Biochemist: The site on this type II toxin-antitoxin system RelE/ParE family toxin, from Hyphomicrobiaceae, is mostly helical and crowded with carboxylates, with a few hydrophobic side chains between them. How does a nanobody cover a surface that is so costly to strip of water?

The target is: MSTKLPPLGPKSLRLTHKAEADFDDIIDYIDSEAGDDTAQRFADALDAELAKLALLGHGGVSREALSPGLRLTVFGNYSIYFRLTDDETIIVRILHGARDIAQIPFGDET

The starting nanobody is: DVQLQASGGGSVQAGGSLRLSCVASQNLSDRWEMGWYRQVPGSQRERVALIKGDNIEYAGSVEGRFTISRDNAKNSIYLQMNNLKPEDSAVYYCRALRFRIYWGQGTQVTVSS

Computed backbone of the complex, before any changes:
Amino acid sequence: MSTKLPPLGPKSLRLTHKAEADFDDIIDYIDSEAGDDTAQRFADALDAELAKLALLGHGGVSREALSPGLRLTVFGNYSIYFRLTDDETIIVRILHGARDIAQIPFGDET
Amino acid sequence: DVQLQASGGGSVQAGGSLRLSCVASQNLSDRWEMGWYRQVPGSQRERVALIKGDNIEYAGSVEGRFTISRDNAKNSIYLQMNNLKPEDSAVYYCRALRFRIYWGQGTQVTVSS
Repeated sequence: MSTKLPPLGPKSLRLTHKAEADFDDIIDYIDSEAGDDTAQRFADALDAELAKLALLGHGGVSREALSPGLRLTVFGNYSIYFRLTDDETIIVRILHGARDIAQIPFGDET
Repeated sequence: DVQLQASGGGSVQAGGSLRLSCVASQNLSDRWEMGWYRQVPGSQRERVALIKGDNIEYAGSVEGRFTISRDNAKNSIYLQMNNLKPEDSAVYYCRALRFRIYWGQGTQVTVSS
């Protein structure tokens, strides 16, 4: 059986509605705790990380047991849950790493 | 980037009303969180009202007296302030949030007894 490589190369970045809310909640929280400059720098860094996931079109570790096709990468204190299709990197959720995720649905999302 | 212009402040007597307006430099869809904040000199800026999609929240001190609304066709949000009290006196700022925070310049509200 020949070695099968996954699709590589740039993908379109898409955030689910819940991931967008997660992003904004994080920024709002950091602004309240550490101020606007800190929140802005974090937003830039997070945005760059998401863009990098889309540029590479692969990465993270499998979390298949939580949901089919789900992958995880860590950024600072946050866990970025995502899926890869041939054409898209889909950010599903962005959650604080200490969160208890047992009750979080990671099903199909628009 | 997004620029926000707040207006509508002024001086009123206690019990009066004012309507603040905030106009954005670009179309802000329902995915944007928009809000009003206020600040008294020497204090931290405090949240007054938020609107995001169908969700609306108010600070307890203004609930029942203030109403936030949005008109996406005019790229605007509003704060209707009724039954104003001297403790409502502050500089009011509008804020937009989607991946980044954007602030308007303030508009002064002064409520005299």

Structural biologist: Every structure and binding effect we discuss is computed, not measured. Numbering runs sequentially along each chain, without an antibody scheme, and the template is the best design so far.

Biochemist: L97→K/R100→K, in CDR3, would impair recognition of the target. True?

Structural biologist: True, predicted recognition is far worse. In the template, L97 rests against target D24, I27 and D28, while R100 forms salt bridges with target D44 and D47. The variant has no reliable pose, so I can't describe new contacts or apportion blame.

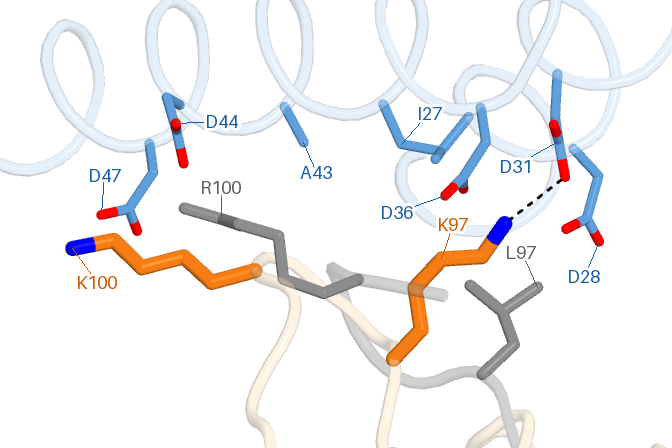
L97→K/R100→K, with old side chains gray, new ones orange, and target residues including I27, D28, D44 and D47 blue. Throughout, dashed lines are the polar contacts of just the one model drawn; a bond that most other predictions lack is treated as absent in the text.

Biochemist: Is M34→V/K52→R better, worse or the same for binding?

Structural biologist: Better, by prediction, and it becomes the template. In CDR2, K52 pairs with target D24, whereas R52 bridges D25 and D28. Residue 34, in CDR1, makes no consistent target contact either way. Arginine's broad guanidinium may suit clustered carboxylates, but neither mutation is tested alone.

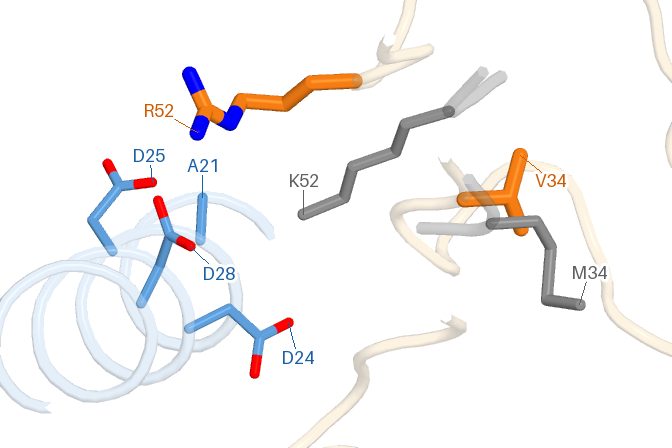
M34→V/K52→R, with target A21, D24, D25 and D28.

Biochemist: E33→Q, in CDR1: keep or toss?

Structural biologist: Keep; modelled binding improves, so it joins the template. E33 puts a negative charge near target D25 and D28, while neutral glutamine hydrogen-bonds to D25. Elsewhere, binder I101 gains contact with target Q40, and binder R52 loses its bridge to D28. Relief of repulsion probably explains the gain.

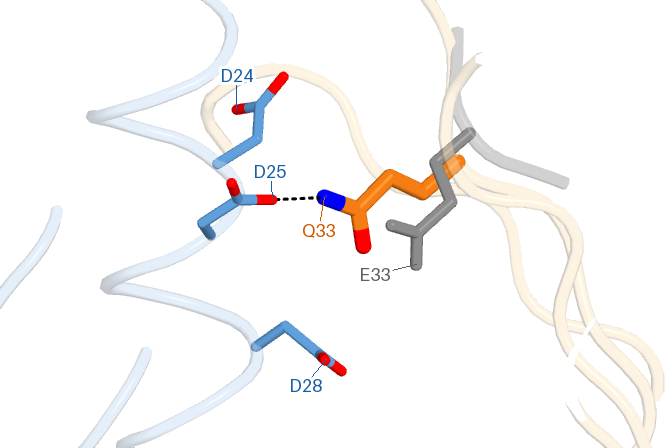
E33→Q beside target D24, D25 and D28.

Biochemist: Does R31→K/R98→K impair binding?

Structural biologist: No, predicted binding is about the same, and the template stays. Both lysines, in CDR1 and CDR3 respectively, preserve salt bridges to target E20. K31 also keeps the hydrogen bond to target H17, though it no longer packs there. Either cation apparently serves.

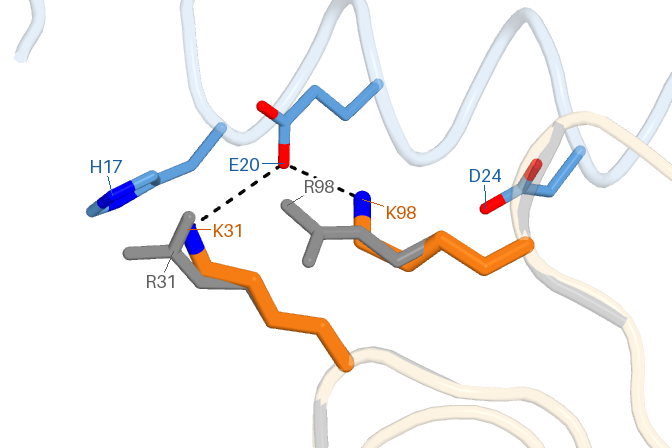
R31→K/R98→K near target H17, E20 and D24.

Biochemist: L97→F would weaken recognition. Is that so?

Structural biologist: It is, and the computed loss is large. Leucine lies against target D24, I27 and D28; with phenylalanine, the nanobody cannot be placed with confidence. I infer that this spot on the helix accommodates a branched aliphatic side chain better than a bulky ring.

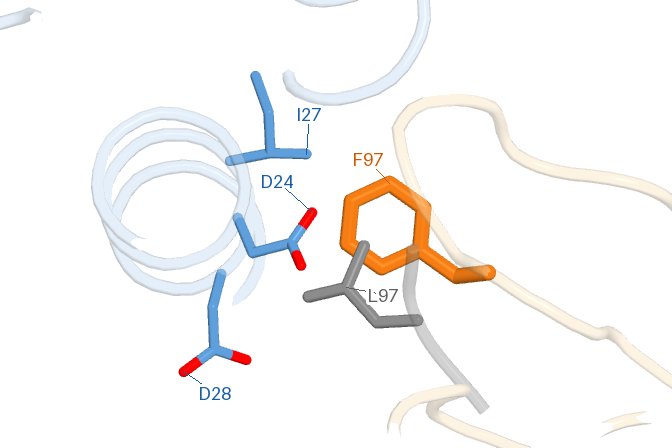
L97→F with target D24, I27 and D28.

Biochemist: How does R100→I compare with the template: better, worse or the same?

Structural biologist: Far worse in the prediction. Arginine lies along target A43 and D44 and pairs with D44 and D47, whereas isoleucine only grazes Q40. A short hydrocarbon seemingly lacks the reach and charge for this acidic patch.

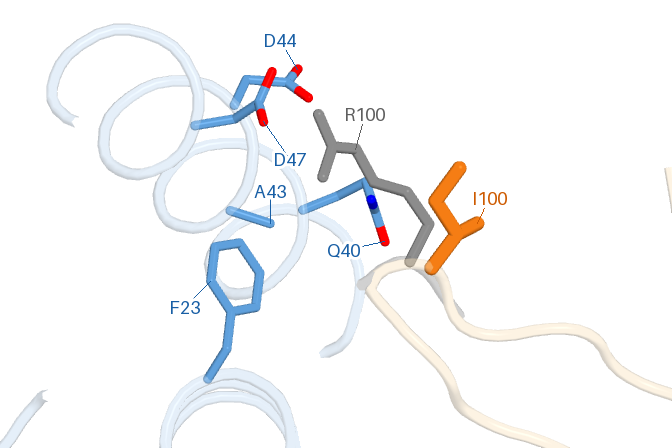
R100→I with target Q40, A43, D44 and D47.

Biochemist: Keep or toss R98→G, binding-wise?

Structural biologist: Either; expected binding hardly changes, so the template retains arginine. Glycine gives up the salt bridge to target E20 and just brushes D24. Binder R31 meanwhile leaves target H17, packs against E20 and bridges to D24, which may compensate.

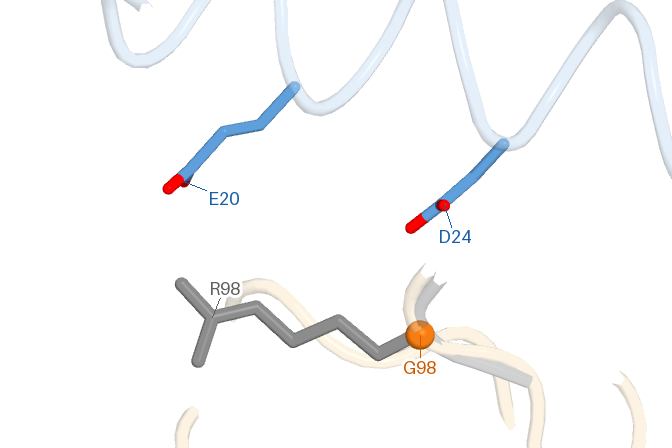
R98→G near target E20 and D24.

Biochemist: Does R95→N/F99→N, both in CDR3, hurt binding?

Structural biologist: Yes, predicted binding falls sharply. R95 bridges target D28 and D31, but N95 finds no lasting partner. F99 nestles against target L15, E20 and F23, while N99 keeps only F23 and the backbone hydrogen bond to D24. Binder R31 and Q33 also lose target H17 and D25, respectively. Lost charge, lost packing or both could be responsible.

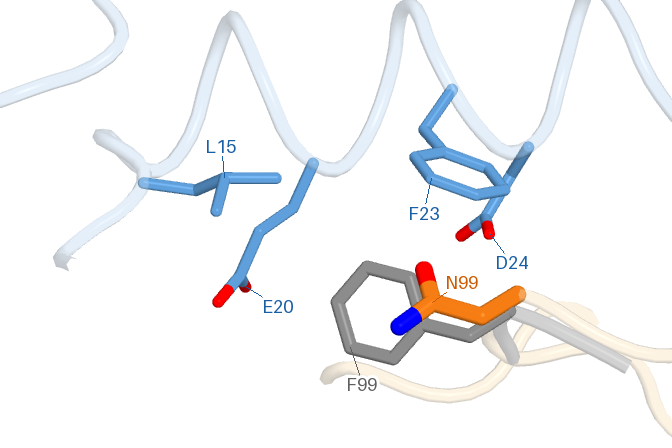
F99→N with target L15, E20, F23 and D24.

Biochemist: I101→R, in CDR3, would impair recognition. True or false?

Structural biologist: True, and severely, as modelled. Isoleucine contacts target I27, D31 and Q40, with a backbone hydrogen bond to Q40. Arginine loses Q40 but keeps I27, bridges D31 and D36, and hydrogen-bonds to D36's backbone. Those contacts don't readily explain the drop; perhaps the new pairs fail to repay the cost of burying a charge beside I27.

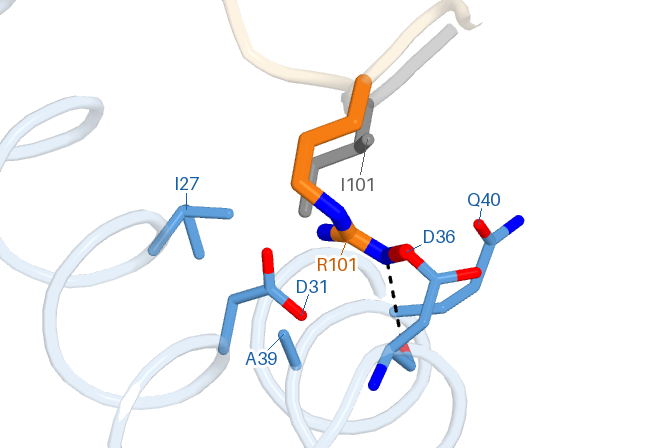
I101→R among target I27, D31, D36 and Q40.

Biochemist: Is L97→Y/R100→K an improvement, a setback or neither?

Structural biologist: A large predicted setback. No dependable pose emerges to replace leucine's packing around target I27 and arginine's bridges to D44 and D47. Tyrosine may share phenylalanine's difficulty at position 97, so this doesn't tell us whether lysine alone could serve at 100.

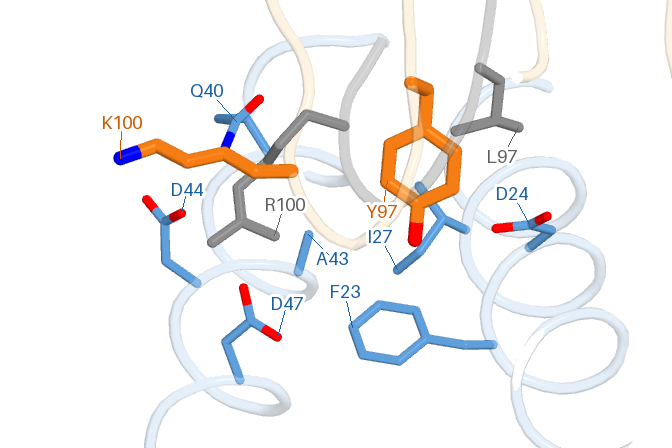
L97→Y/R100→K with target D24, I27, D44 and D47.

Biochemist: And I101→F, keep or toss?

Structural biologist: Toss; computed binding worsens. The ring still touches target I27 and D31 and adds D28 and A39, but loses the packing and backbone hydrogen bond with Q40. Binder L97 also loses target I27, suggesting that the ring crowds its neighbour. The penalty is milder than with arginine.

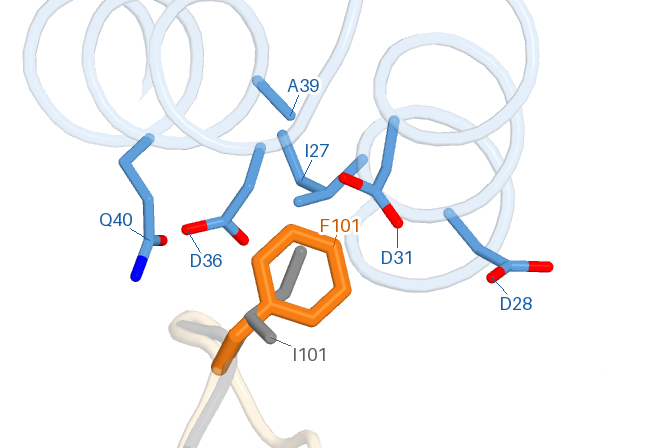
I101→F among target I27, D28, D31, A39 and Q40.

Biochemist: Does binding suffer with L97→Y/R100→I?

Structural biologist: Yes, heavily, according to the prediction. The template's contacts around target I27, D44 and D47 give way to an uncertain placement. That fits the damage from R100→I alone, although tyrosine's share is unresolved.

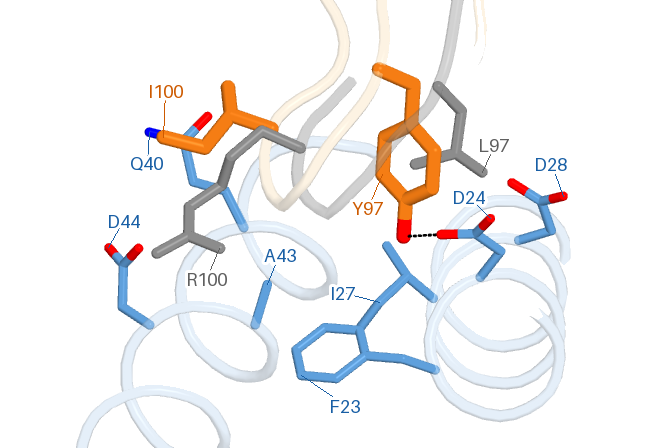
L97→Y/R100→I with target D24, I27, D28, A43 and D44.

Biochemist: Suppose I say W32→Y/Q33→R, in CDR1, impairs recognition. True?

Structural biologist: Not true; predicted recognition holds about steady, and the template is unchanged. Neither aromatic at 32 consistently touches the target. R33 replaces glutamine's hydrogen bond with salt bridges to target D25 and D28, packs against D24 and D25, and hydrogen-bonds to A21's backbone. Removing the negative charge at 33 may matter more than adding a positive one, though W32→Y could mask an effect.

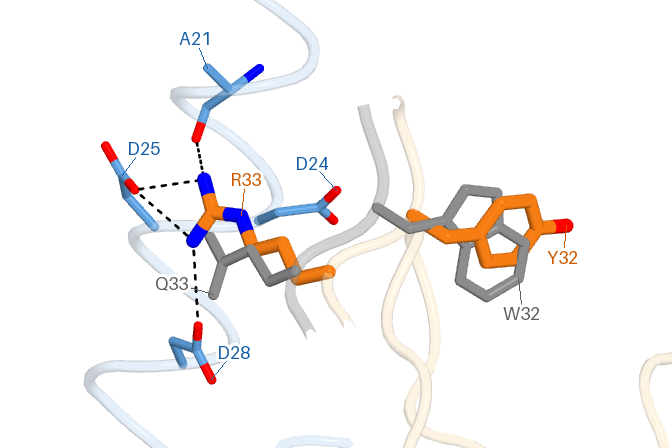
W32→Y/Q33→R near target A21, D24, D25 and D28.

Biochemist: Better, worse or the same with L97→Y/R100→D?

Structural biologist: Far worse, as computed, with no trustworthy pose. In the template's arrangement, aspartate would replace the cation serving target D44 and D47, and tyrosine would occupy leucine's place by I27. Repulsion and crowding are both plausible.

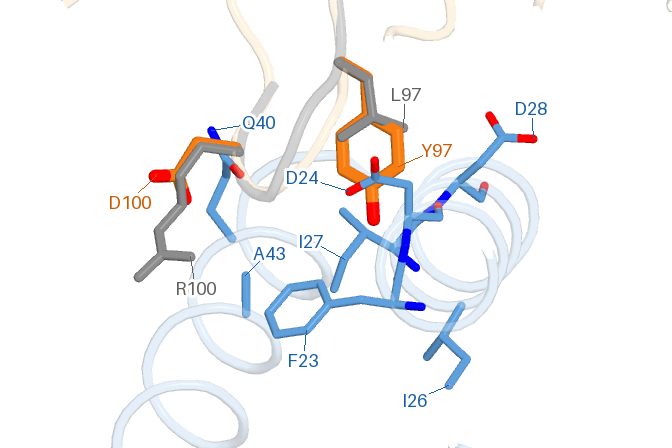
L97→Y/R100→D laid onto the template's pose, with target D24, I27, D28, Q40 and A43.

Biochemist: Would you keep or toss R98→G/R100→Q?

Structural biologist: Toss; modelled binding is much poorer. Q100 offers a hydrogen bond to target D44 in place of arginine's packing and salt bridges. G98 loses target E20, and binder R31 trades H17 and its own E20 bridge for packing on E20 and a bridge to D24. Since R98→G alone is tolerated, R100→Q is the likelier cause, though the mutations may interact.

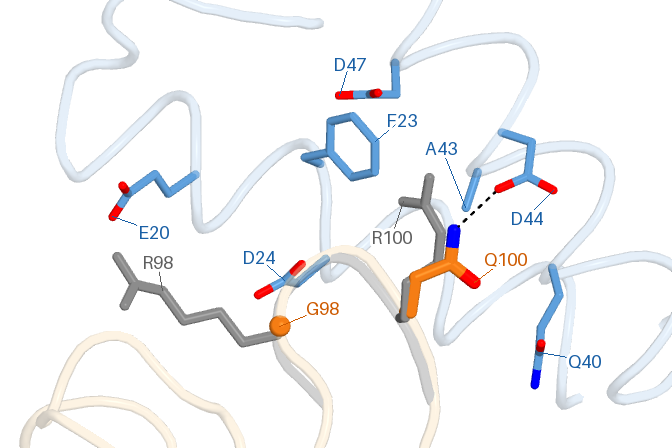
R98→G/R100→Q with target E20, D24, D44 and D47.

Biochemist: Does F99→I impair binding?

Structural biologist: Yes, the predicted impairment is large. Isoleucine retains target F23 and the backbone hydrogen bond to D24 but, like asparagine, loses L15 and E20. Binder R98 gains packing on target E20 and a bridge to D24 without rescuing it. The ring's reach and shape appear to matter beyond hydrophobicity.

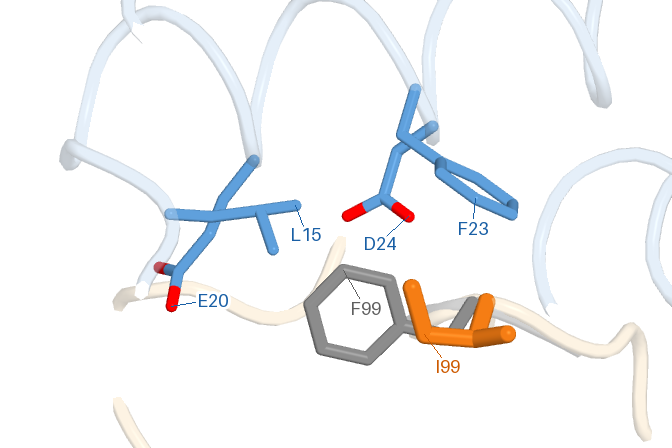
F99→I with target L15, E20, F23 and D24.

Biochemist: Which design comes out best overall?

Structural biologist: The one carrying E33→Q/M34→V/K52→R. It is predicted to bind far better than the start, with a confidently modelled interface.

Its sequence is: DVQLQASGGGSVQAGGSLRLSCVASQNLSDRWQVGWYRQVPGSQRERVALIRGDNIEYAGSVEGRFTISRDNAKNSIYLQMNNLKPEDSAVYYCRALRFRIYWGQGTQVTVSS

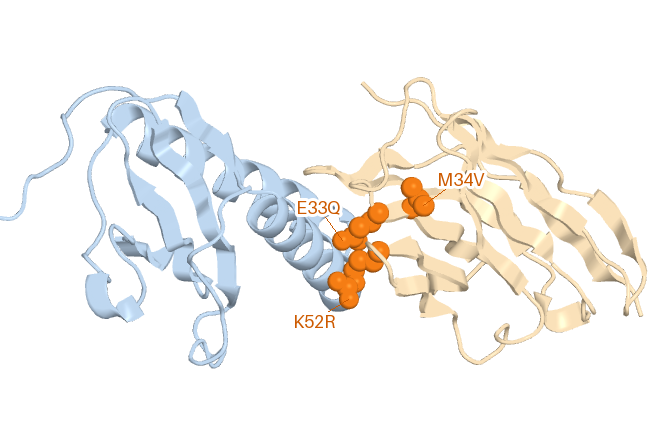
The whole final complex, with the target pale blue, the binder pale orange, and side chains that differ from the start as orange spheres.

Biochemist: So what does this target want from a binder?

Structural biologist: The predictions favor a closely fitted hydrophobic CDR3 surrounded by cations. That means leucine at 97 and isoleucine at 101 around target I27, phenylalanine at 99 against target L15 and F23, and arginine at 100 for target D44 and D47. Binder R52, R95 and framework R47 pair with the target's D25, D28 and D31 cluster, although their individual contributions aren't isolated. Position 33 does best neutral or positive, while 31 accepts lysine and 98 accepts lysine or glycine.

They disfavor an acid at 33, aromatic rings at 97 or 101, smaller side chains at 99, and losing the arginine at 100. Even on this acidic surface, extra salt bridges at 101 are not expected to replace a hydrophobic side chain that fits.